Shaping a nanobody against ribosome-binding factor A

The starting design was a nanobody modelled across a helix and a neighbouring strand of ribosome-binding factor A from Terriglobia.

Target sequence: MIVPIAATKLPQINAVITEVVTELSPDVVHIRYDIAHDWSGDLAIFFRVLLSDEAGNSRLQDVTTKLVRRLEERLDFPEMGLFAYYNFRSVSEQAVLQEKSWA

Starting nanobody: QVQLQESGGGLVQAGGSLRLSCAASAAGFVVLNMGWYRQAPGKERAAAAAAFLAGGTIAADSVKGRFTISRDNAKNTVYLQMNSLKPEDTAVYYCAANVVGRRSDLYWGQGTQVTVSS

Numbering is sequential along each chain, without an antibody scheme. The binder's CDR1 and CDR2 lay along the target helix carrying Gln61, Val68 and Glu72, CDR3 followed the target strand around Tyr86, and the framework met target Trp39 and Phe83. All structures and effects came from computer prediction, and none was measured. Each candidate carried mutations in the parent, the best binder up to that point.

The first candidate put valine in place of Asn98, and my read was a large predicted loss in affinity. The asparagine had hydrogen-bonded to the backbone of target Tyr86. Valine rested against target Tyr85 but has no polar group to supply that bond, a likely reason for the loss.

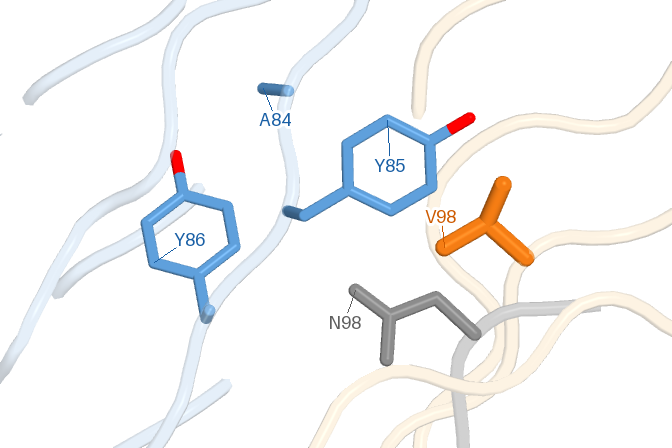
Valine (orange) in place of Asn98 (gray), with target Ala84, Tyr85 and Tyr86 (blue). Only one of the repeated predictions is pictured each time, with dashes for its possible hydrogen bonds; some don't hold up in repeat predictions, and the text doesn't count them.

Versus the parent, the candidate with alanine in place of Ser104 was predicted to be the stronger binder. It exchanged a hydrogen bond to target Tyr86 and contact with Asn87 for nonpolar contact with Phe88. Contacts shifted elsewhere too, so the benefit may have come from the whole interface resettling. This became the parent.

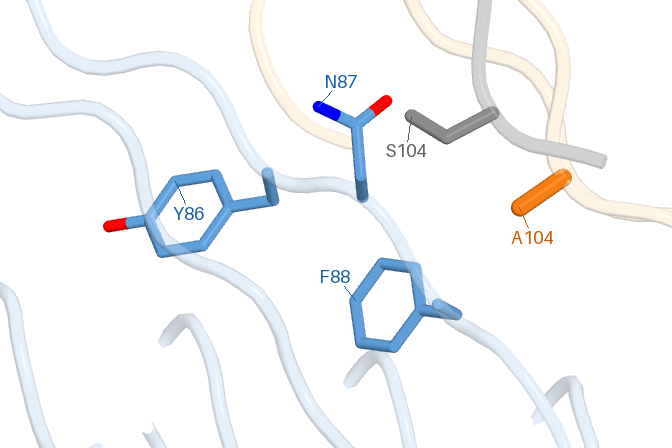
Alanine in place of Ser104, with target Tyr86, Asn87 and Phe88.

With serine in place of Gly56 and glutamine in place of Asn98, the modelled grip was worse. Serine leaned on target Pro78, and glutamine reached target Tyr85 and the Tyr86 backbone, where this parent's asparagine had no stable contact. Binder Asn33 and Arg45 lost hydrogen bonds, however, which may have offset those additions.

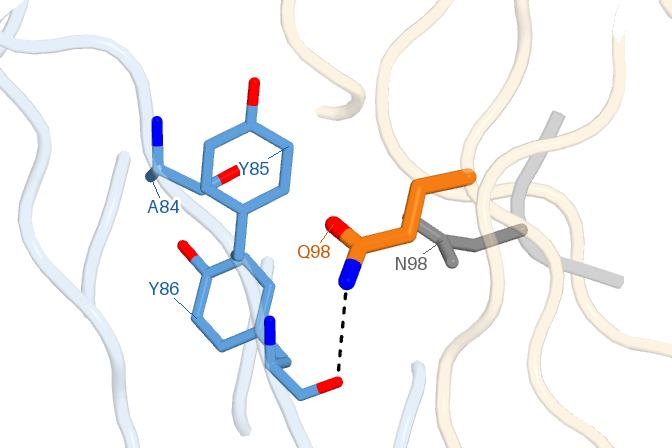
Glutamine in place of Asn98, with target Ala84, Tyr85 and Tyr86.

With serine in place of Phe29, phenylalanine in place of Val30, leucine in place of Val100 and serine in place of Arg103, the predicted interaction suffered badly. No reliable complex emerged. Both valines had touched target Gln61, so larger side chains may have crowded the helix.

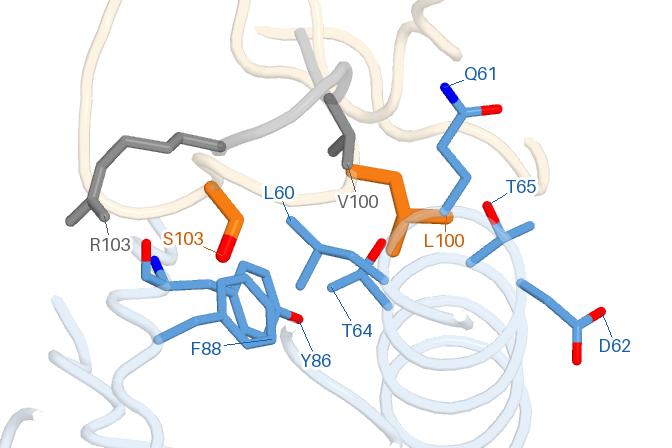
Leucine in place of Val100 and serine in place of Arg103, overlaid on the parent's pose with target Leu60, Gln61 and Phe88.

My read on serine in place of Arg103 alone was a predicted loss. Arginine had only grazed target Leu60, and serine found no steady partner. The cost was perhaps indirect, since binder Leu32 and Ala54 lost helix contacts.

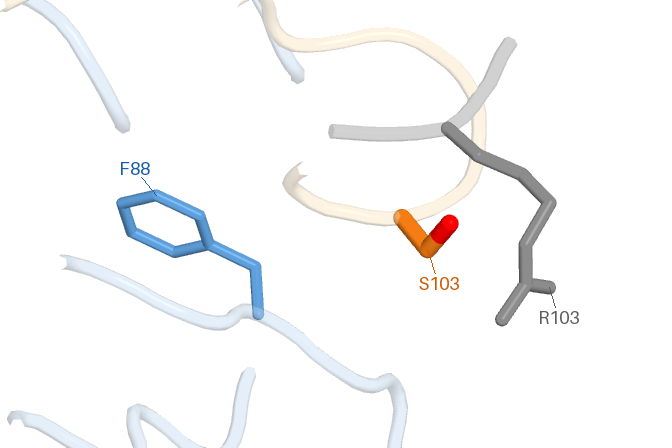
Serine in place of Arg103, with target Phe88 and the parent overlaid on the new pose.

The candidate with tyrosine in place of Phe52, threonine in place of Ile58, lysine in place of Val100 and asparagine in place of Arg103 was computed to be far weaker than the parent. Its placement was uncertain. The first three positions had supplied nonpolar contact around target Phe77, Phe83 and Leu60, respectively, surfaces that polar groups probably suited less well.

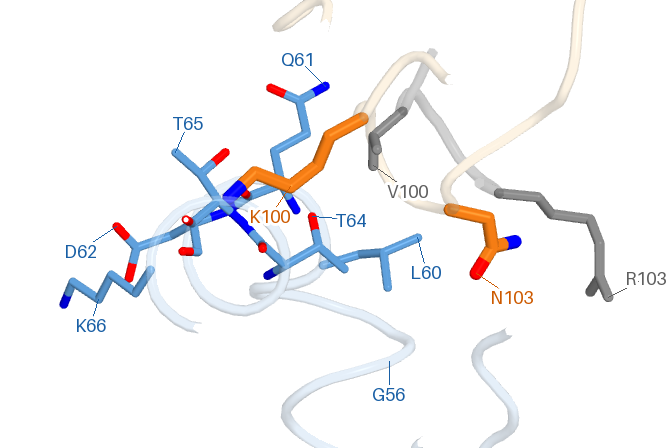
Lysine in place of Val100 and asparagine in place of Arg103, overlaid on the parent's pose with target Leu60, Gln61 and Thr64.

With threonine in place of Phe29 and serine in place of Arg103, the binder was predicted to grip worse. Both positions stayed at the fringe, near target Gln61 and Asn87, and their contacts explained little.

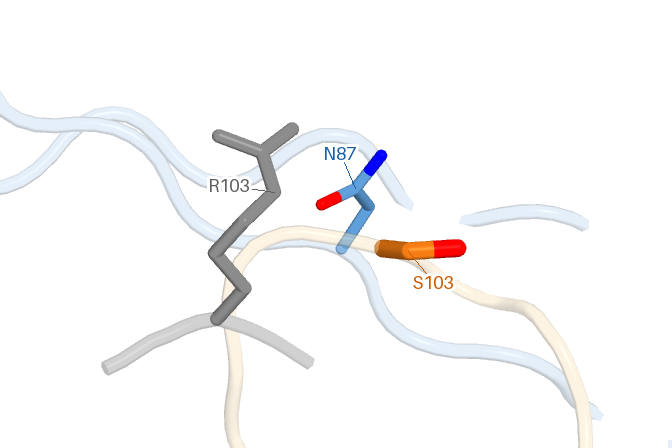
Serine in place of Arg103, with target Asn87 and the parent overlaid on the new pose.

Given valine in place of Leu53, leucine in place of Thr57, valine in place of Ile58 and histidine in place of Gly101, the modelled interaction suffered greatly. No trustworthy arrangement was found. Leu53 had covered target Val68 and Arg69, and Ile58 target Leu82 and Phe83, so the shorter valines may have fallen short.

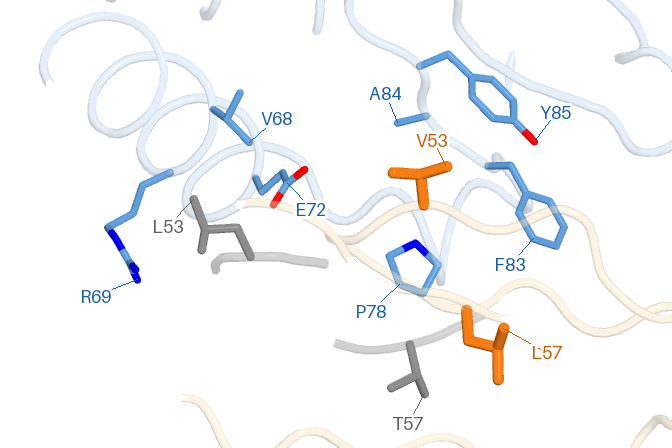
Valine in place of Leu53 and leucine in place of Thr57, overlaid on the parent's pose with target Val68, Arg69, Glu72 and Pro78.

I read tyrosine in place of Leu53 as a large predicted loss. It kept leucine's contacts with target Thr65, Val68 and Glu72, and hydrogen-bonded to Arg69 where leucine had simply rested. The ring may have fitted the helix awkwardly, but the contacts did not explain so large a drop.

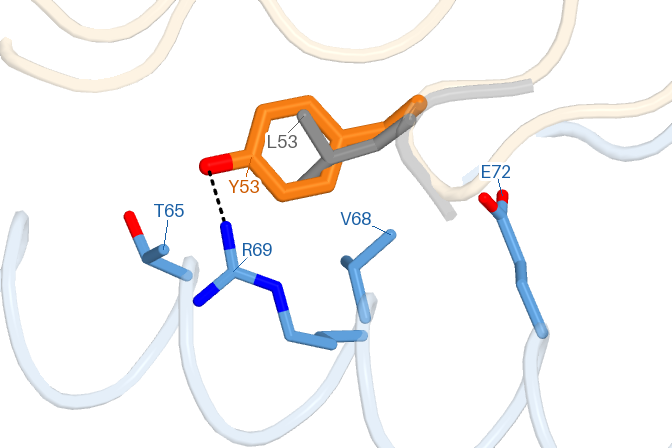
Tyrosine in place of Leu53, with target Thr65, Val68, Arg69 and Glu72.

Against the parent, the candidate with leucine in place of Phe52 and tyrosine in place of Val100 was expected to bind far more weakly. It could not be placed with confidence. Losing the ring beside target Phe77 and Pro78, or adding one beside Leu60, could have been responsible.

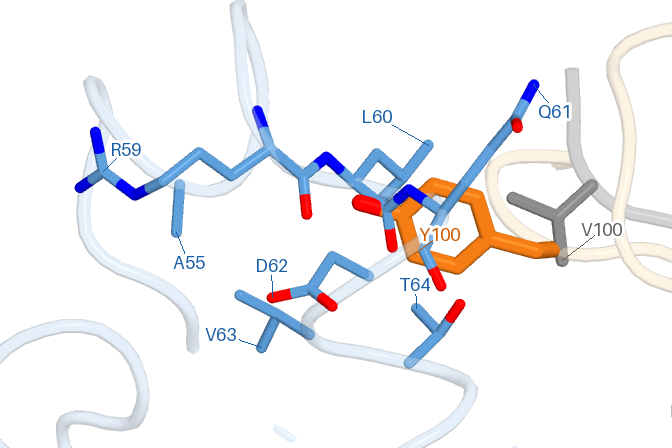
Tyrosine in place of Val100, overlaid on the parent's pose with target Leu60, Gln61 and Thr64.

With alanine in place of Ile58, serine in place of Arg102, glycine in place of Arg103 and serine in place of Ala104, the predicted grip was far worse. The binder found no dependable position. Alanine probably covered less of target Phe83, and glycine may have loosened CDR3.

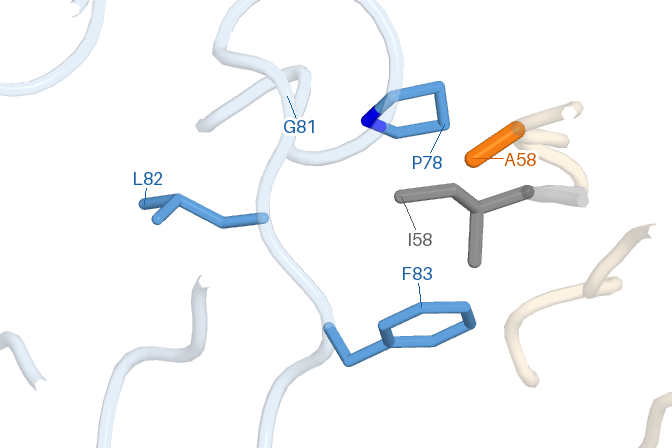
Alanine in place of Ile58, with target Pro78, Gly81, Leu82 and Phe83.

With threonine in place of Phe29, tryptophan in place of Ile58, glutamine in place of Asn98 and serine in place of Arg103, the predicted interaction benefited. The pose shifted. Tryptophan lay against target Phe83, giving up isoleucine's contacts with Gly81 and Leu82. Glutamine hydrogen-bonded to the backbone of target Ala84 and Tyr86, and the main chain of Ser103 bonded to target Asn87. Only tryptophan had not appeared in a weaker candidate, but it was never tested alone. All four were carried forward.

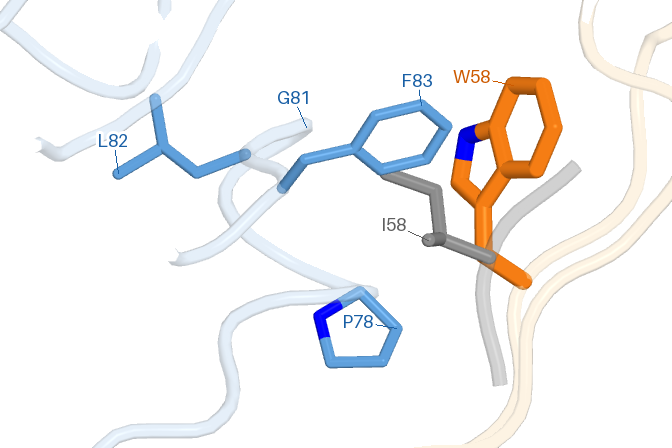
Tryptophan in place of Ile58, with target Pro78, Gly81, Leu82 and Phe83.

My read on methionine in place of Trp58, asparagine in place of Gln98, glycine in place of Ser103 and serine in place of Ala104 was no real predicted difference. Flexible methionine spread from target Phe83 to Pro78, and serine reached target Phe46, perhaps balancing the hydrogen bonds lost at positions 98 and 103. The parent stayed.

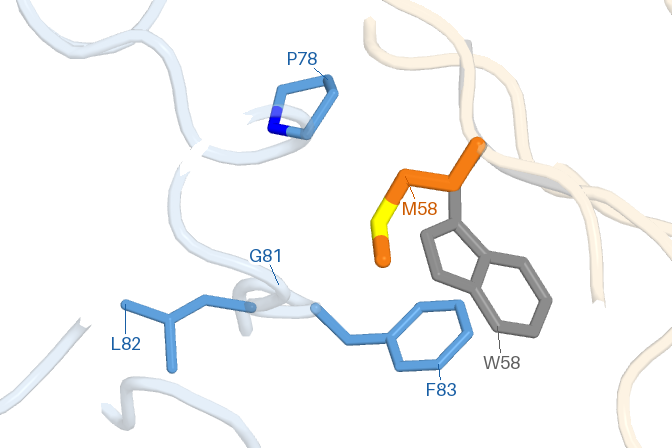
Methionine in place of Trp58, with target Pro78, Gly81, Leu82 and Phe83.

The candidate with threonine in place of Val100 and arginine in place of Gly101 was predicted to be much weaker than its parent. Valine had nestled among target Leu60, Thr64 and Phe88. Threonine, similar in shape but polar, kept only Thr64, while arginine merely brushed the strand. Lost hydrophobic contact was a plausible cause.

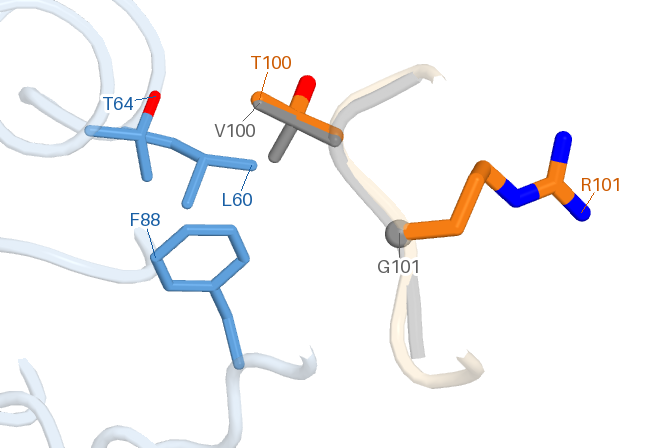
Threonine in place of Val100 and arginine in place of Gly101, with target Leu60, Thr64 and Phe88.

With asparagine in place of Thr29, methionine in place of Leu32, isoleucine in place of Leu53 and valine in place of Thr57, the computed grip was far worse. Methionine traded target Tyr86 for Phe88, and isoleucine no longer lay against target Arg69, though its backbone bonded there. These modest changes did not clearly explain the fall.

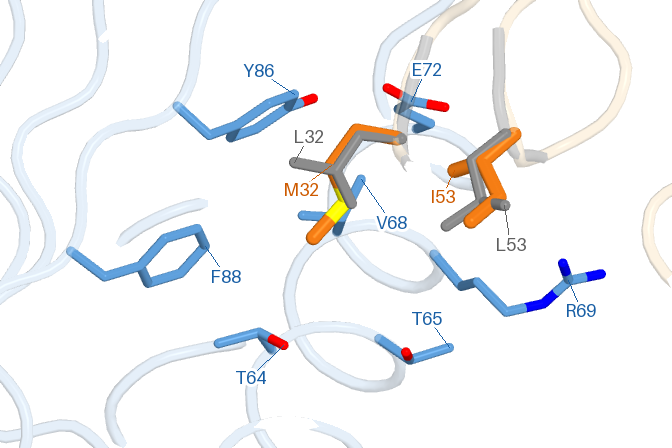
Isoleucine in place of Leu53 and methionine in place of Leu32, with target Val68, Arg69, Tyr86 and Phe88.

With phenylalanine in place of Thr29 and asparagine in place of Gln98, the modelled interaction suffered heavily. Position 29 remained peripheral. The shorter asparagine kept the bond to target Tyr86 but lost Ala84 and Tyr85. Reach may have mattered, although asparagine had been tolerated alongside other mutations.

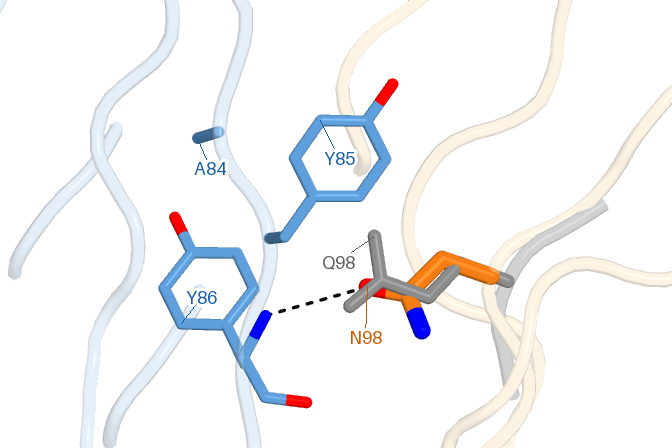
Asparagine in place of Gln98, with target Ala84, Tyr85 and Tyr86.

I read serine in place of Gly56 and proline in place of Gly101 as a predicted gain. Both glycines had made little contact. Serine now met target Pro78, as did binder Trp58. Pro101 and binder Ser103 formed backbone-to-backbone hydrogen bonds with target Phe88 and Tyr86, respectively, while Gln98 let go of Tyr86. Proline may have stiffened CDR3 in a shape suited to the strand. This pair was carried forward.

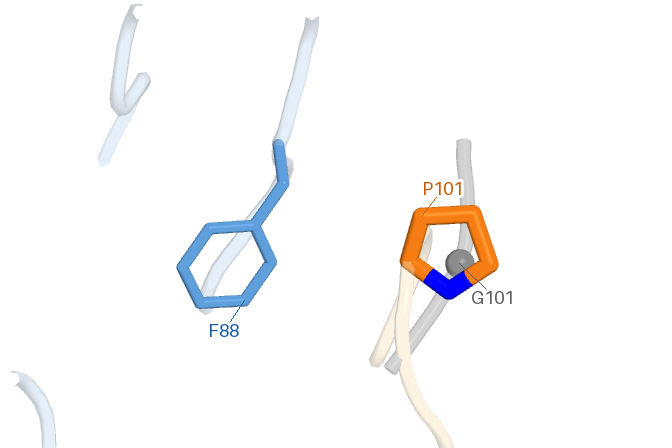
Proline in place of Gly101, with target Phe88.

Versus that parent, the candidate with asparagine in place of Gly28, isoleucine in place of Val30, glycine in place of Ala54 and glycine in place of Pro101 was predicted to bind more weakly. Position 28 lost its backbone bond to target Gln61, and position 54 its side-chain contact with target Glu72. Gly101 kept the Phe88 bond, but binder Ser103 released target Tyr86, consistent with a looser loop.

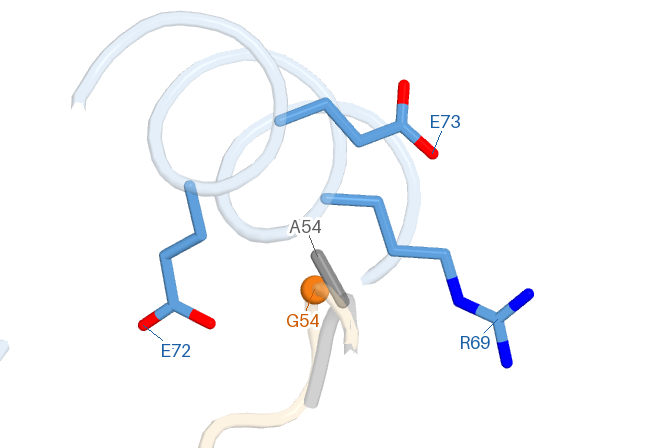
Glycine in place of Ala54, with target Arg69, Glu72 and Glu73.

With serine in place of Gly28, tyrosine in place of Phe52, tryptophan in place of Pro101 and valine in place of Ala104, the predicted grip was worse. Tyrosine preserved the ring's contacts and added a hydrogen bond to the backbone of target Leu82. That apparently did not repay the bonds lost between positions 28, 101 and 103 and target Gln61, Phe88 and Tyr86.

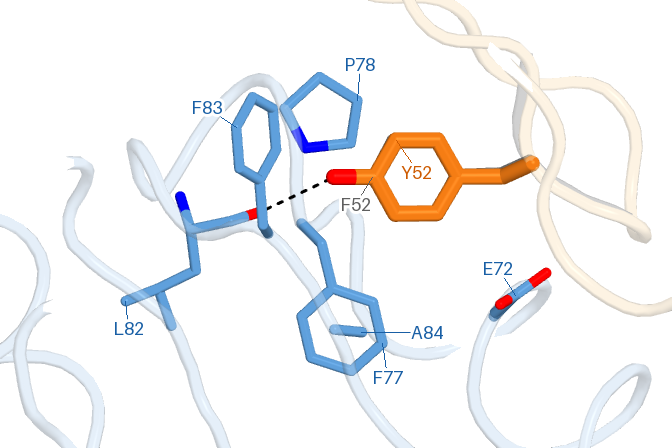
Tyrosine in place of Phe52, with target Glu72, Phe77, Pro78 and Leu82.

The best design overall carried Thr29, Ser56, Trp58, Gln98, Pro101, Ser103 and Ala104. It was predicted to bind far better than the start, through a confidently modelled interface.

Final nanobody: QVQLQESGGGLVQAGGSLRLSCAASAAGTVVLNMGWYRQAPGKERAAAAAAFLAGSTWAADSVKGRFTISRDNAKNTVYLQMNSLKPEDTAVYYCAAQVVPRSADLYWGQGTQVTVSS

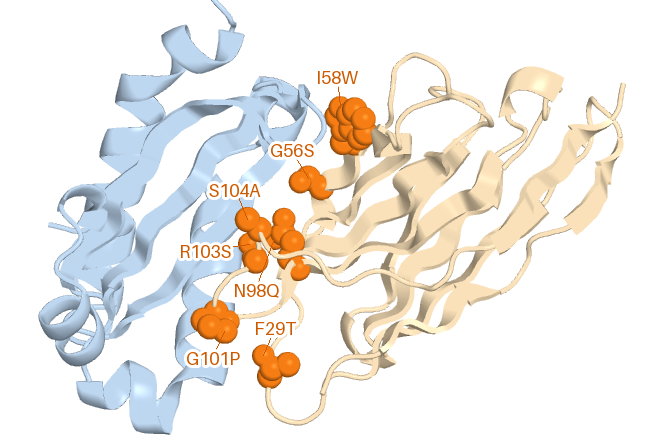
The final complex, with the target pale blue, the binder pale orange and side chains changed from the start as orange spheres.

The predictions favored a binder that satisfied the target's exposed strand backbone from Ala84 to Phe88, using a long amide at binder position 98 and the combination of Pro101, Ser103 and a small Ala104. They also favored hydrophobic cover: binder Val100 at target Leu60 and Phe88, leucines 32 and 53 at target Val68, an aromatic ring at 52 beside target Phe77 and Pro78, and a large nonpolar residue at 58 over target Phe83. Binder Gly28 and Ala54 held backbone bonds to target Gln61 and Glu72, and the framework covered target Trp39.

The predictions disfavored valine at 98 and tyrosine at 53. Candidates that shrank position 58 or replaced Val100 also fared badly, though always with other mutations present. Ser56, Gln98 and Ser103 each appeared in both weaker and stronger candidates, so their predicted value was best judged in combination.